Substitutions in a nanobody against a DUF1150 protein

The target was a DUF1150 domain-containing protein from Rhodobacterales.

Target sequence: MTQEEVTTTEQKIVYIREVAVDDLPEEVQEQAEGLKTLYAIGGEDGEQLALARDRELAFIVARQNGMEPHSVH

Starting nanobody, numbered sequentially along the chain: DVQLVESGGGLVQPGGSLRLSCAASGFTSSIKYMGWFRQAPGKEREFIGSINTRSGSTFYAVSEKGRFTISRDNSKNTLYLQMNSLRPEDTAVYYCAAIEKGGYLYEPYWGQGTLVTVSS

All structures and binding effects described here were computed rather than measured.

1. The mutant S50->K/F59->R/Y106->I was predicted to bind far worse than the starting nanobody. Originally, CDR2 residues S50 and F59 met target Q64 and R63, respectively. Y106 in CDR3 lay against target A50, A52, L57 and V61 and paired its backbone with L51 and R53. The mutant could not be placed reliably, so the loss of that ring and the new positive charges near target R63 were both only possible causes.

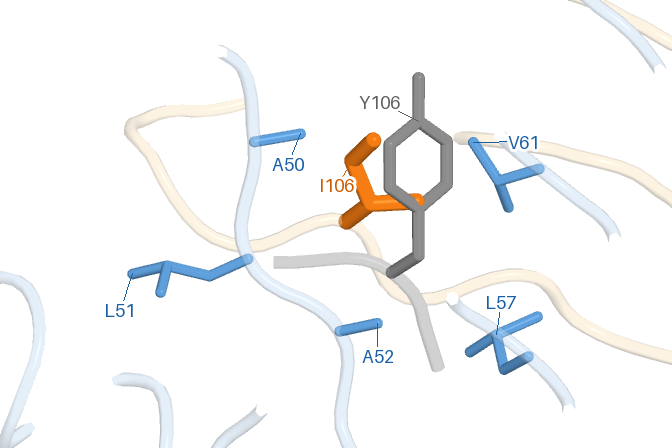
Y106->I, with the old side chain in gray, the new one in orange and target A50, L51, A52, L57 and V61 in blue. In every panel, a dashed line is a polar contact in that particular model; some don't hold up in repeat predictions, and the text doesn't count them.

2. With G102->Q/L105->Y in CDR3, predicted binding was essentially unchanged. Y105 kept leucine's neighbors and added target A52, but position 102 lost its backbone hydrogen bond to target Q31. Gains and losses may have cancelled, and the starting design remained the current lead.

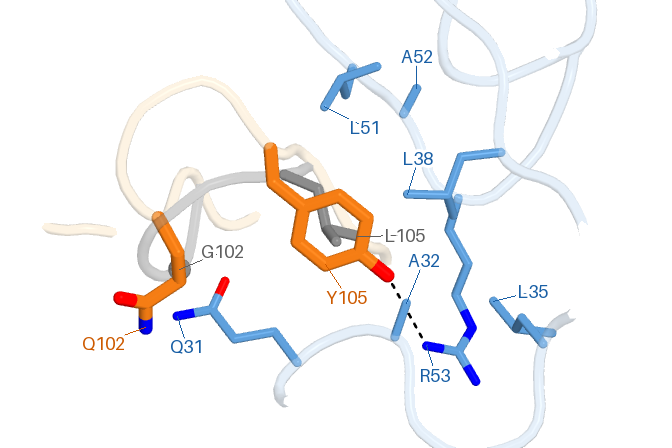
G102->Q/L105->Y beside target Q31, L38, L51, A52 and R53.

3. N52->S/T58->N/Y106->Q was strongly disfavored by the calculation, which found no dependable binding arrangement. CDR2 residues N52 and T58 had only grazed target Q64. The likelier cause was therefore the replacement of Y106 by a polar amide on a largely nonpolar patch, although this was not tested alone.

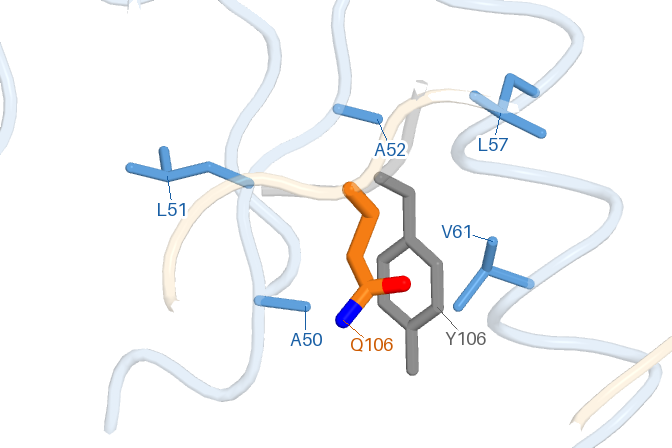
Y106->Q among target A50, L51, A52, L57 and V61.

4. P108->S in CDR3 left predicted binding about the same. Serine contacted target L57 as proline had, suggesting that the loop did not depend on proline's rigid ring here.

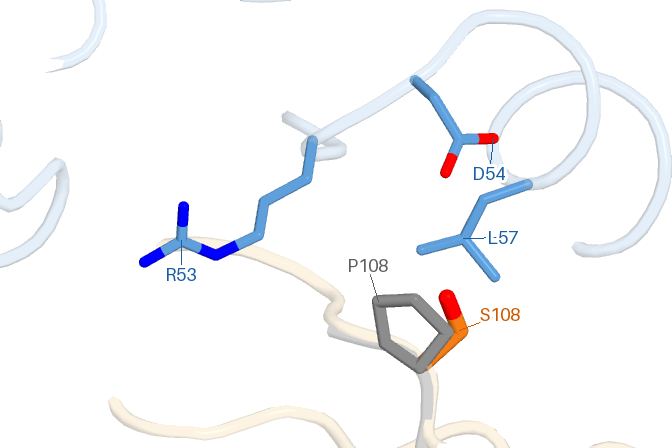
P108->S near target R53, D54 and L57.

5. The CDR3 mutant G103->L/Y104->K was expected to be a weaker binder. G103 had little contact, whereas Y104 had rested on the target helix at E27, V28 and Q31. With no trustworthy model of the mutant, lost aromatic contact and lost glycine flexibility were both plausible explanations.

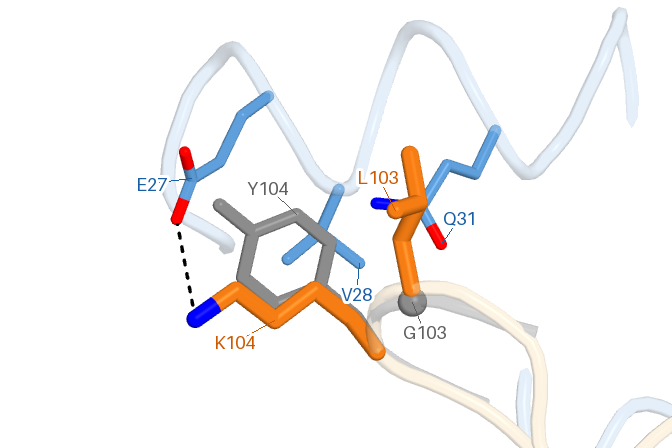
G103->L/Y104->K alongside target E27, V28 and Q31.

6. Y33->T/Y106->D was predicted to destabilize the complex severely, and its geometry was uncertain. Y33 in CDR1 had touched target V61 and Q64 and hydrogen-bonded to N65. Threonine was probably too short to do the same, while burying aspartate at 106 would mean stripping water from a charge, which is costly.

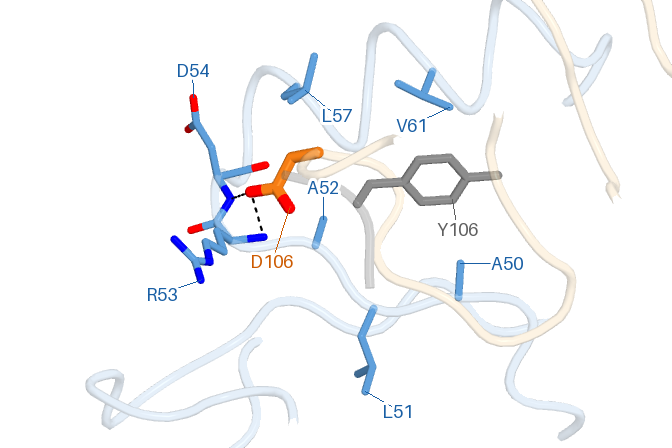
Y106->D with target A50, L51, A52, R53, L57 and V61.

7. Predicted binding improved with N52->G/E107->S/P108->L, which became the current lead. G52 remained peripheral, and L108 took over the contact with target L57. In CDR3, S107 still touched target R53 but gave up glutamate's salt bridge to it and hydrogen bond to Q31. Binder Y104 gained backbone pairing with target L51, while some contacts elsewhere disappeared. Leucine may have suited its nonpolar neighbor, but the contacts did not clearly explain the gain.

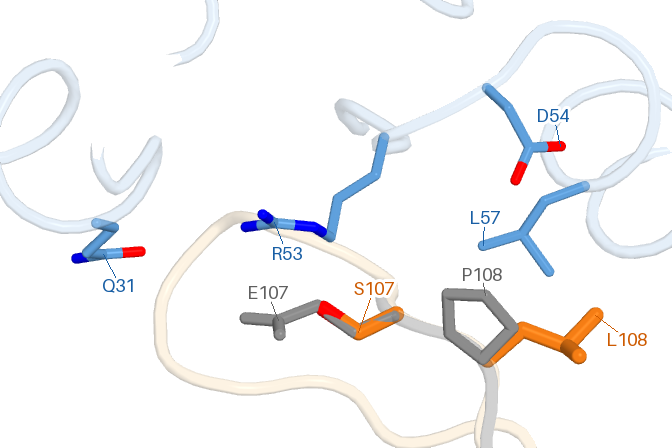
E107->S/P108->L near target Q31, R53, D54 and L57.

8. Against this new lead, Y33->F/S50->R/L108->R was predicted to bind far worse. No reliable complex emerged, but each substitution carried a chemical risk. Phenylalanine lacked a hydroxyl to offer target N65, a bulky arginine replaced the serine bonded to target Q64, and another arginine put charge beside target L57.

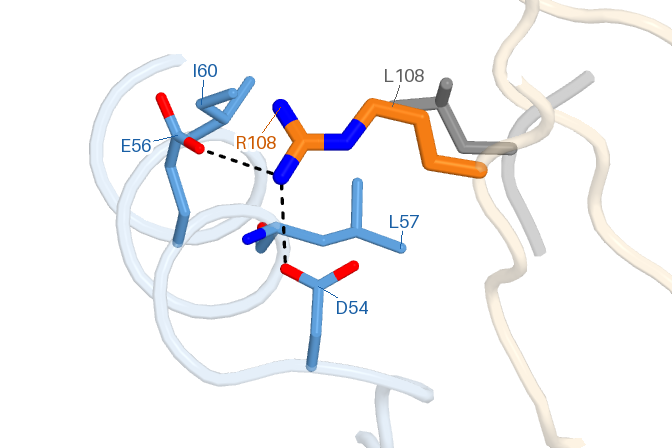
L108->R beside target D54, E56, L57 and I60.

9. The calculation strongly disfavored Y33->T/S107->W and could not settle how the mutant sat. Threonine may have forfeited the tyrosine's contacts with target Q64 and N65, or tryptophan may have crowded target R53.

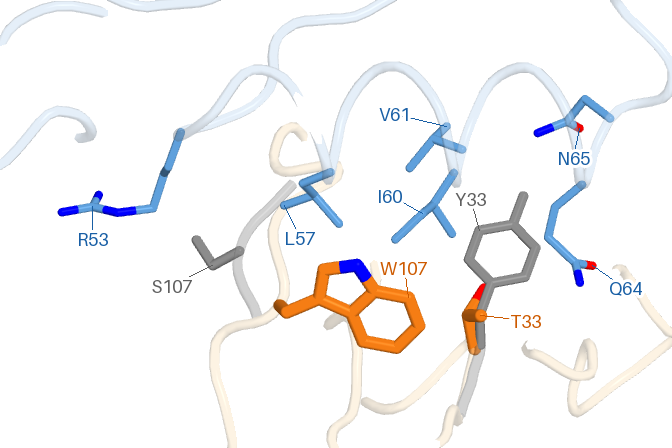
Y33->T/S107->W laid onto the earlier design's pose, with target R53, L57, I60, V61, Q64 and N65.

10. L105->W was predicted to stabilize the complex and was carried forward. Tryptophan kept contact with target Q31, L38, L51 and A52, left R53, and reached V28, A32 and L35. Neighboring binder Y104 regained target E27 and V28 but lost its backbone pairing with L51. The broad indole ring probably filled the hydrophobic surface between the target's helix and strands more completely than leucine had.

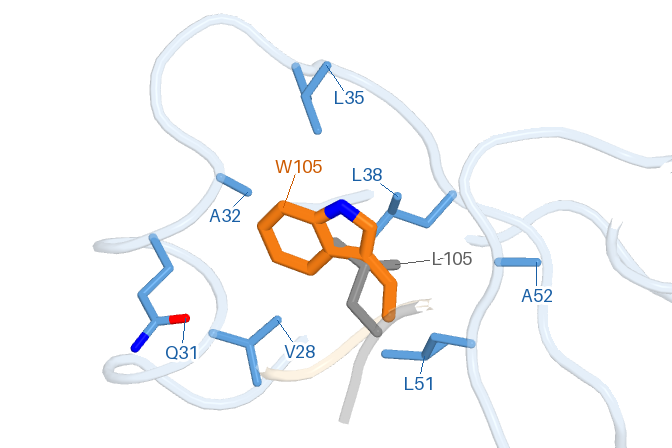
L105->W among target V28, Q31, A32, L35, L38, L51 and A52.

11. S50->H alone sharply reduced predicted binding. S50 had sat against target Q64 and hydrogen-bonded to it. The mutant gave no credible structure, but a shortage of room would fit both this result and those of the earlier mutants carrying lysine or arginine here.

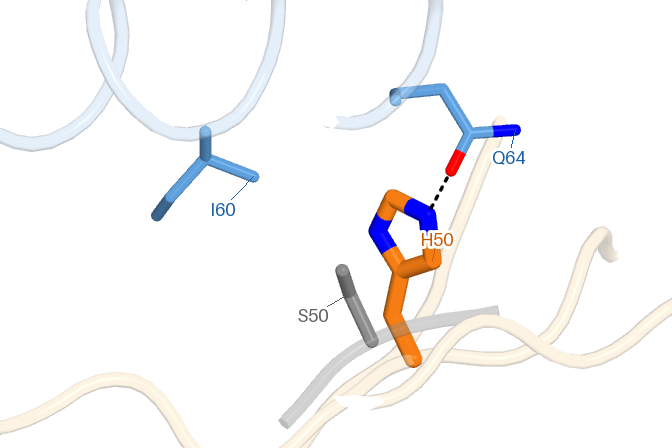
S50->H next to target I60 and Q64.

12. F59->V/G103->K was favored by the calculation and became the current lead. V59 touched target Q64 as well as R63, and binder framework residue Y60 gained a backbone hydrogen bond to R63, although S50 and G52 lost some contact with target Q64. K103 had no lasting partner. The smaller valine may have let the backbone approach the target helix, though lysine could also have contributed.

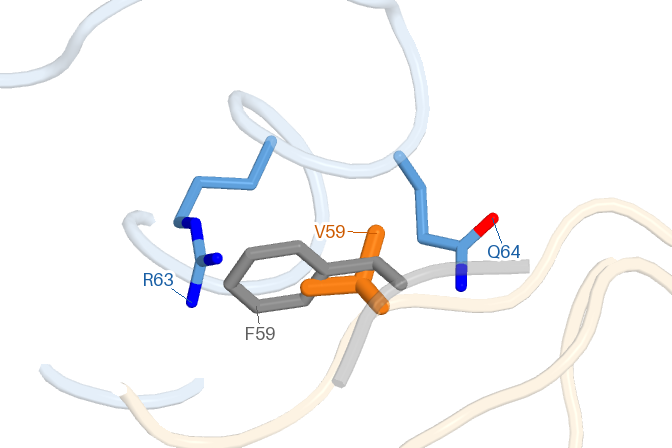
F59->V beside target R63 and Q64.

13. Y33->F/I99->E/S107->G was expected to be a much weaker binder, and its placement was unresolved. I99 in CDR3 had leaned on target L57, an unlikely partner for a carboxylate. Removing the Y33 hydroxyl near target N65, or loosening the loop with glycine, could also have mattered.

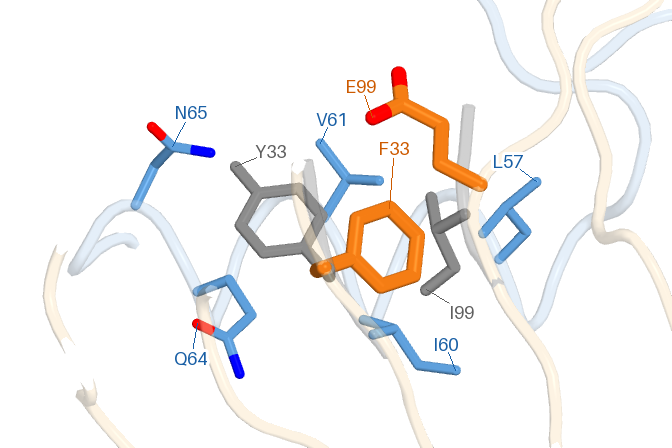
Y33->F/I99->E laid onto the earlier design's pose, with target L57, I60, V61, Q64 and N65.

14. G52->N/V59->F/W105->I was predicted to bind worse. Isoleucine did not reach target V28 or L35, F59 lacked valine's contact with target Q64, and the bond between binder Y60 and target R63 disappeared. Position 52 stayed marginal. Reduced hydrophobic coverage at 105 was a plausible cause, though not an isolated one.

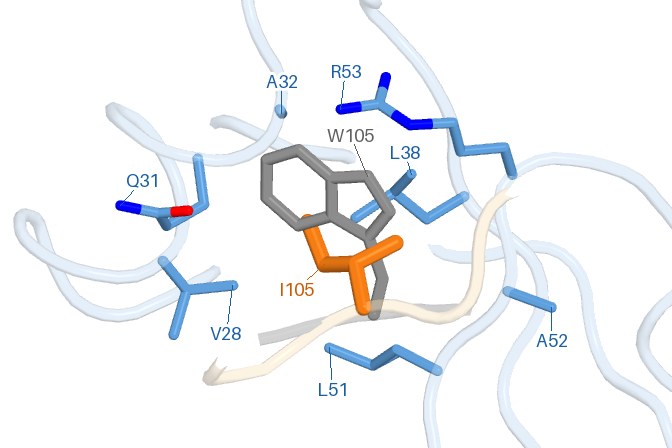
W105->I with target V28, Q31, A32, L38, L51 and A52.

15. For V59->F/S107->D, predicted binding was about level with the current lead, which was retained. Aspartate restored a salt bridge to target R53, while binder Y60 again lost its bond to target R63. These effects may have offset each other, or both may have been small.

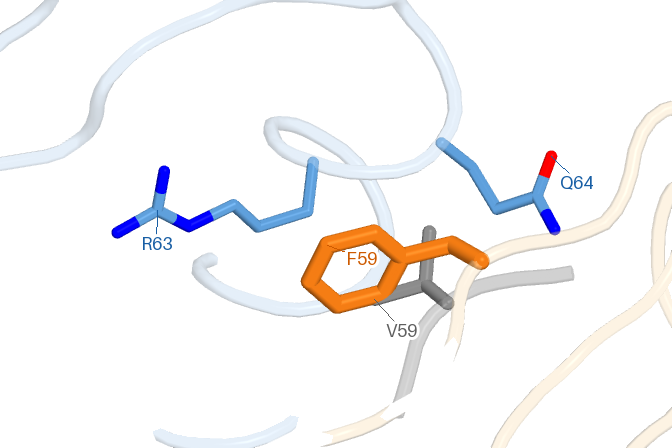
V59->F next to target R63 and Q64.

16. W105->P was predicted to destabilize the complex greatly. Proline touched target Q31, L51, A52 and R53 but missed V28, A32, L35 and L38. Uncovering that nonpolar surface was the likely cost, perhaps compounded by a constrained backbone next to binder Y106.

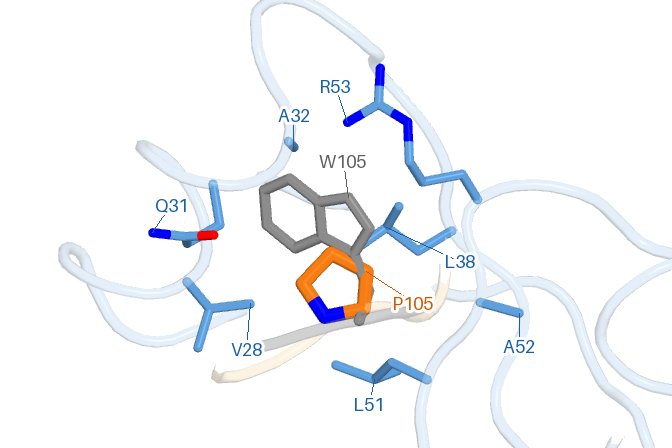
W105->P with target V28, Q31, A32, L38, L51, A52 and R53.

17. S57->W in CDR2 made no appreciable difference to predicted binding and was not kept. Serine had only brushed target Q64, whereas W57 formed a backbone hydrogen bond to it and touched target Q3. That contact, near a possibly mobile chain end, may have been worth little.

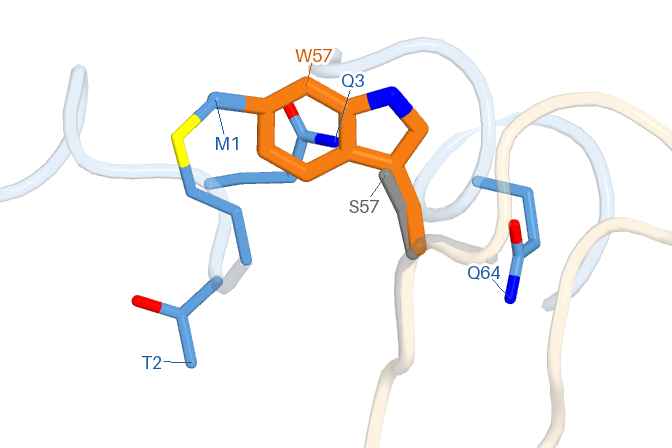
S57->W near target M1, T2, Q3 and Q64.

The best design was mutant 12, which carried N52->G/F59->V/G103->K/L105->W/E107->S/P108->L. It was predicted to bind far better than the starting nanobody, with a confidently modelled interface.

Final sequence: DVQLVESGGGLVQPGGSLRLSCAASGFTSSIKYMGWFRQAPGKEREFIGSIGTRSGSTVYAVSEKGRFTISRDNSKNTLYLQMNSLRPEDTAVYYCAAIEKGKYWYSLYWGQGTLVTVSS

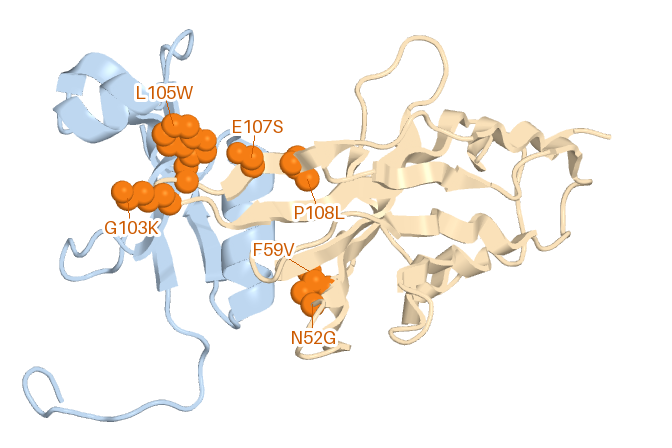
The final complex, with the target in pale blue, the binder in pale orange and side chains that differ from the start as orange spheres.

Overall, the predictions favored an aromatic stretch in the binder's CDR3. Y104 lay along the target helix around V28, W105 covered the hydrophobic surface around target L35 and L38, and Y106 contacted target L57 and V61 while pairing its backbone with the target's. Tryptophan at 105 was the only predicted gain traced to a single substitution. Nonpolar I99 and L108 met target L57, and framework F37 and F47 met target I60, though these phenylalanines were never varied.

Facing target R63 to N65, the favored binder had tyrosine at 33, a small hydrogen-bonding serine at 50 and valine at 59. A salt bridge from position 107 appeared dispensable. The calculations argued most directly against histidine at 50 and proline at 105. On the less certain evidence of combined substitutions, they also disfavored other bulky residues at 50, charges at 99 or 108, and replacing the tyrosines at 33, 104 or 106.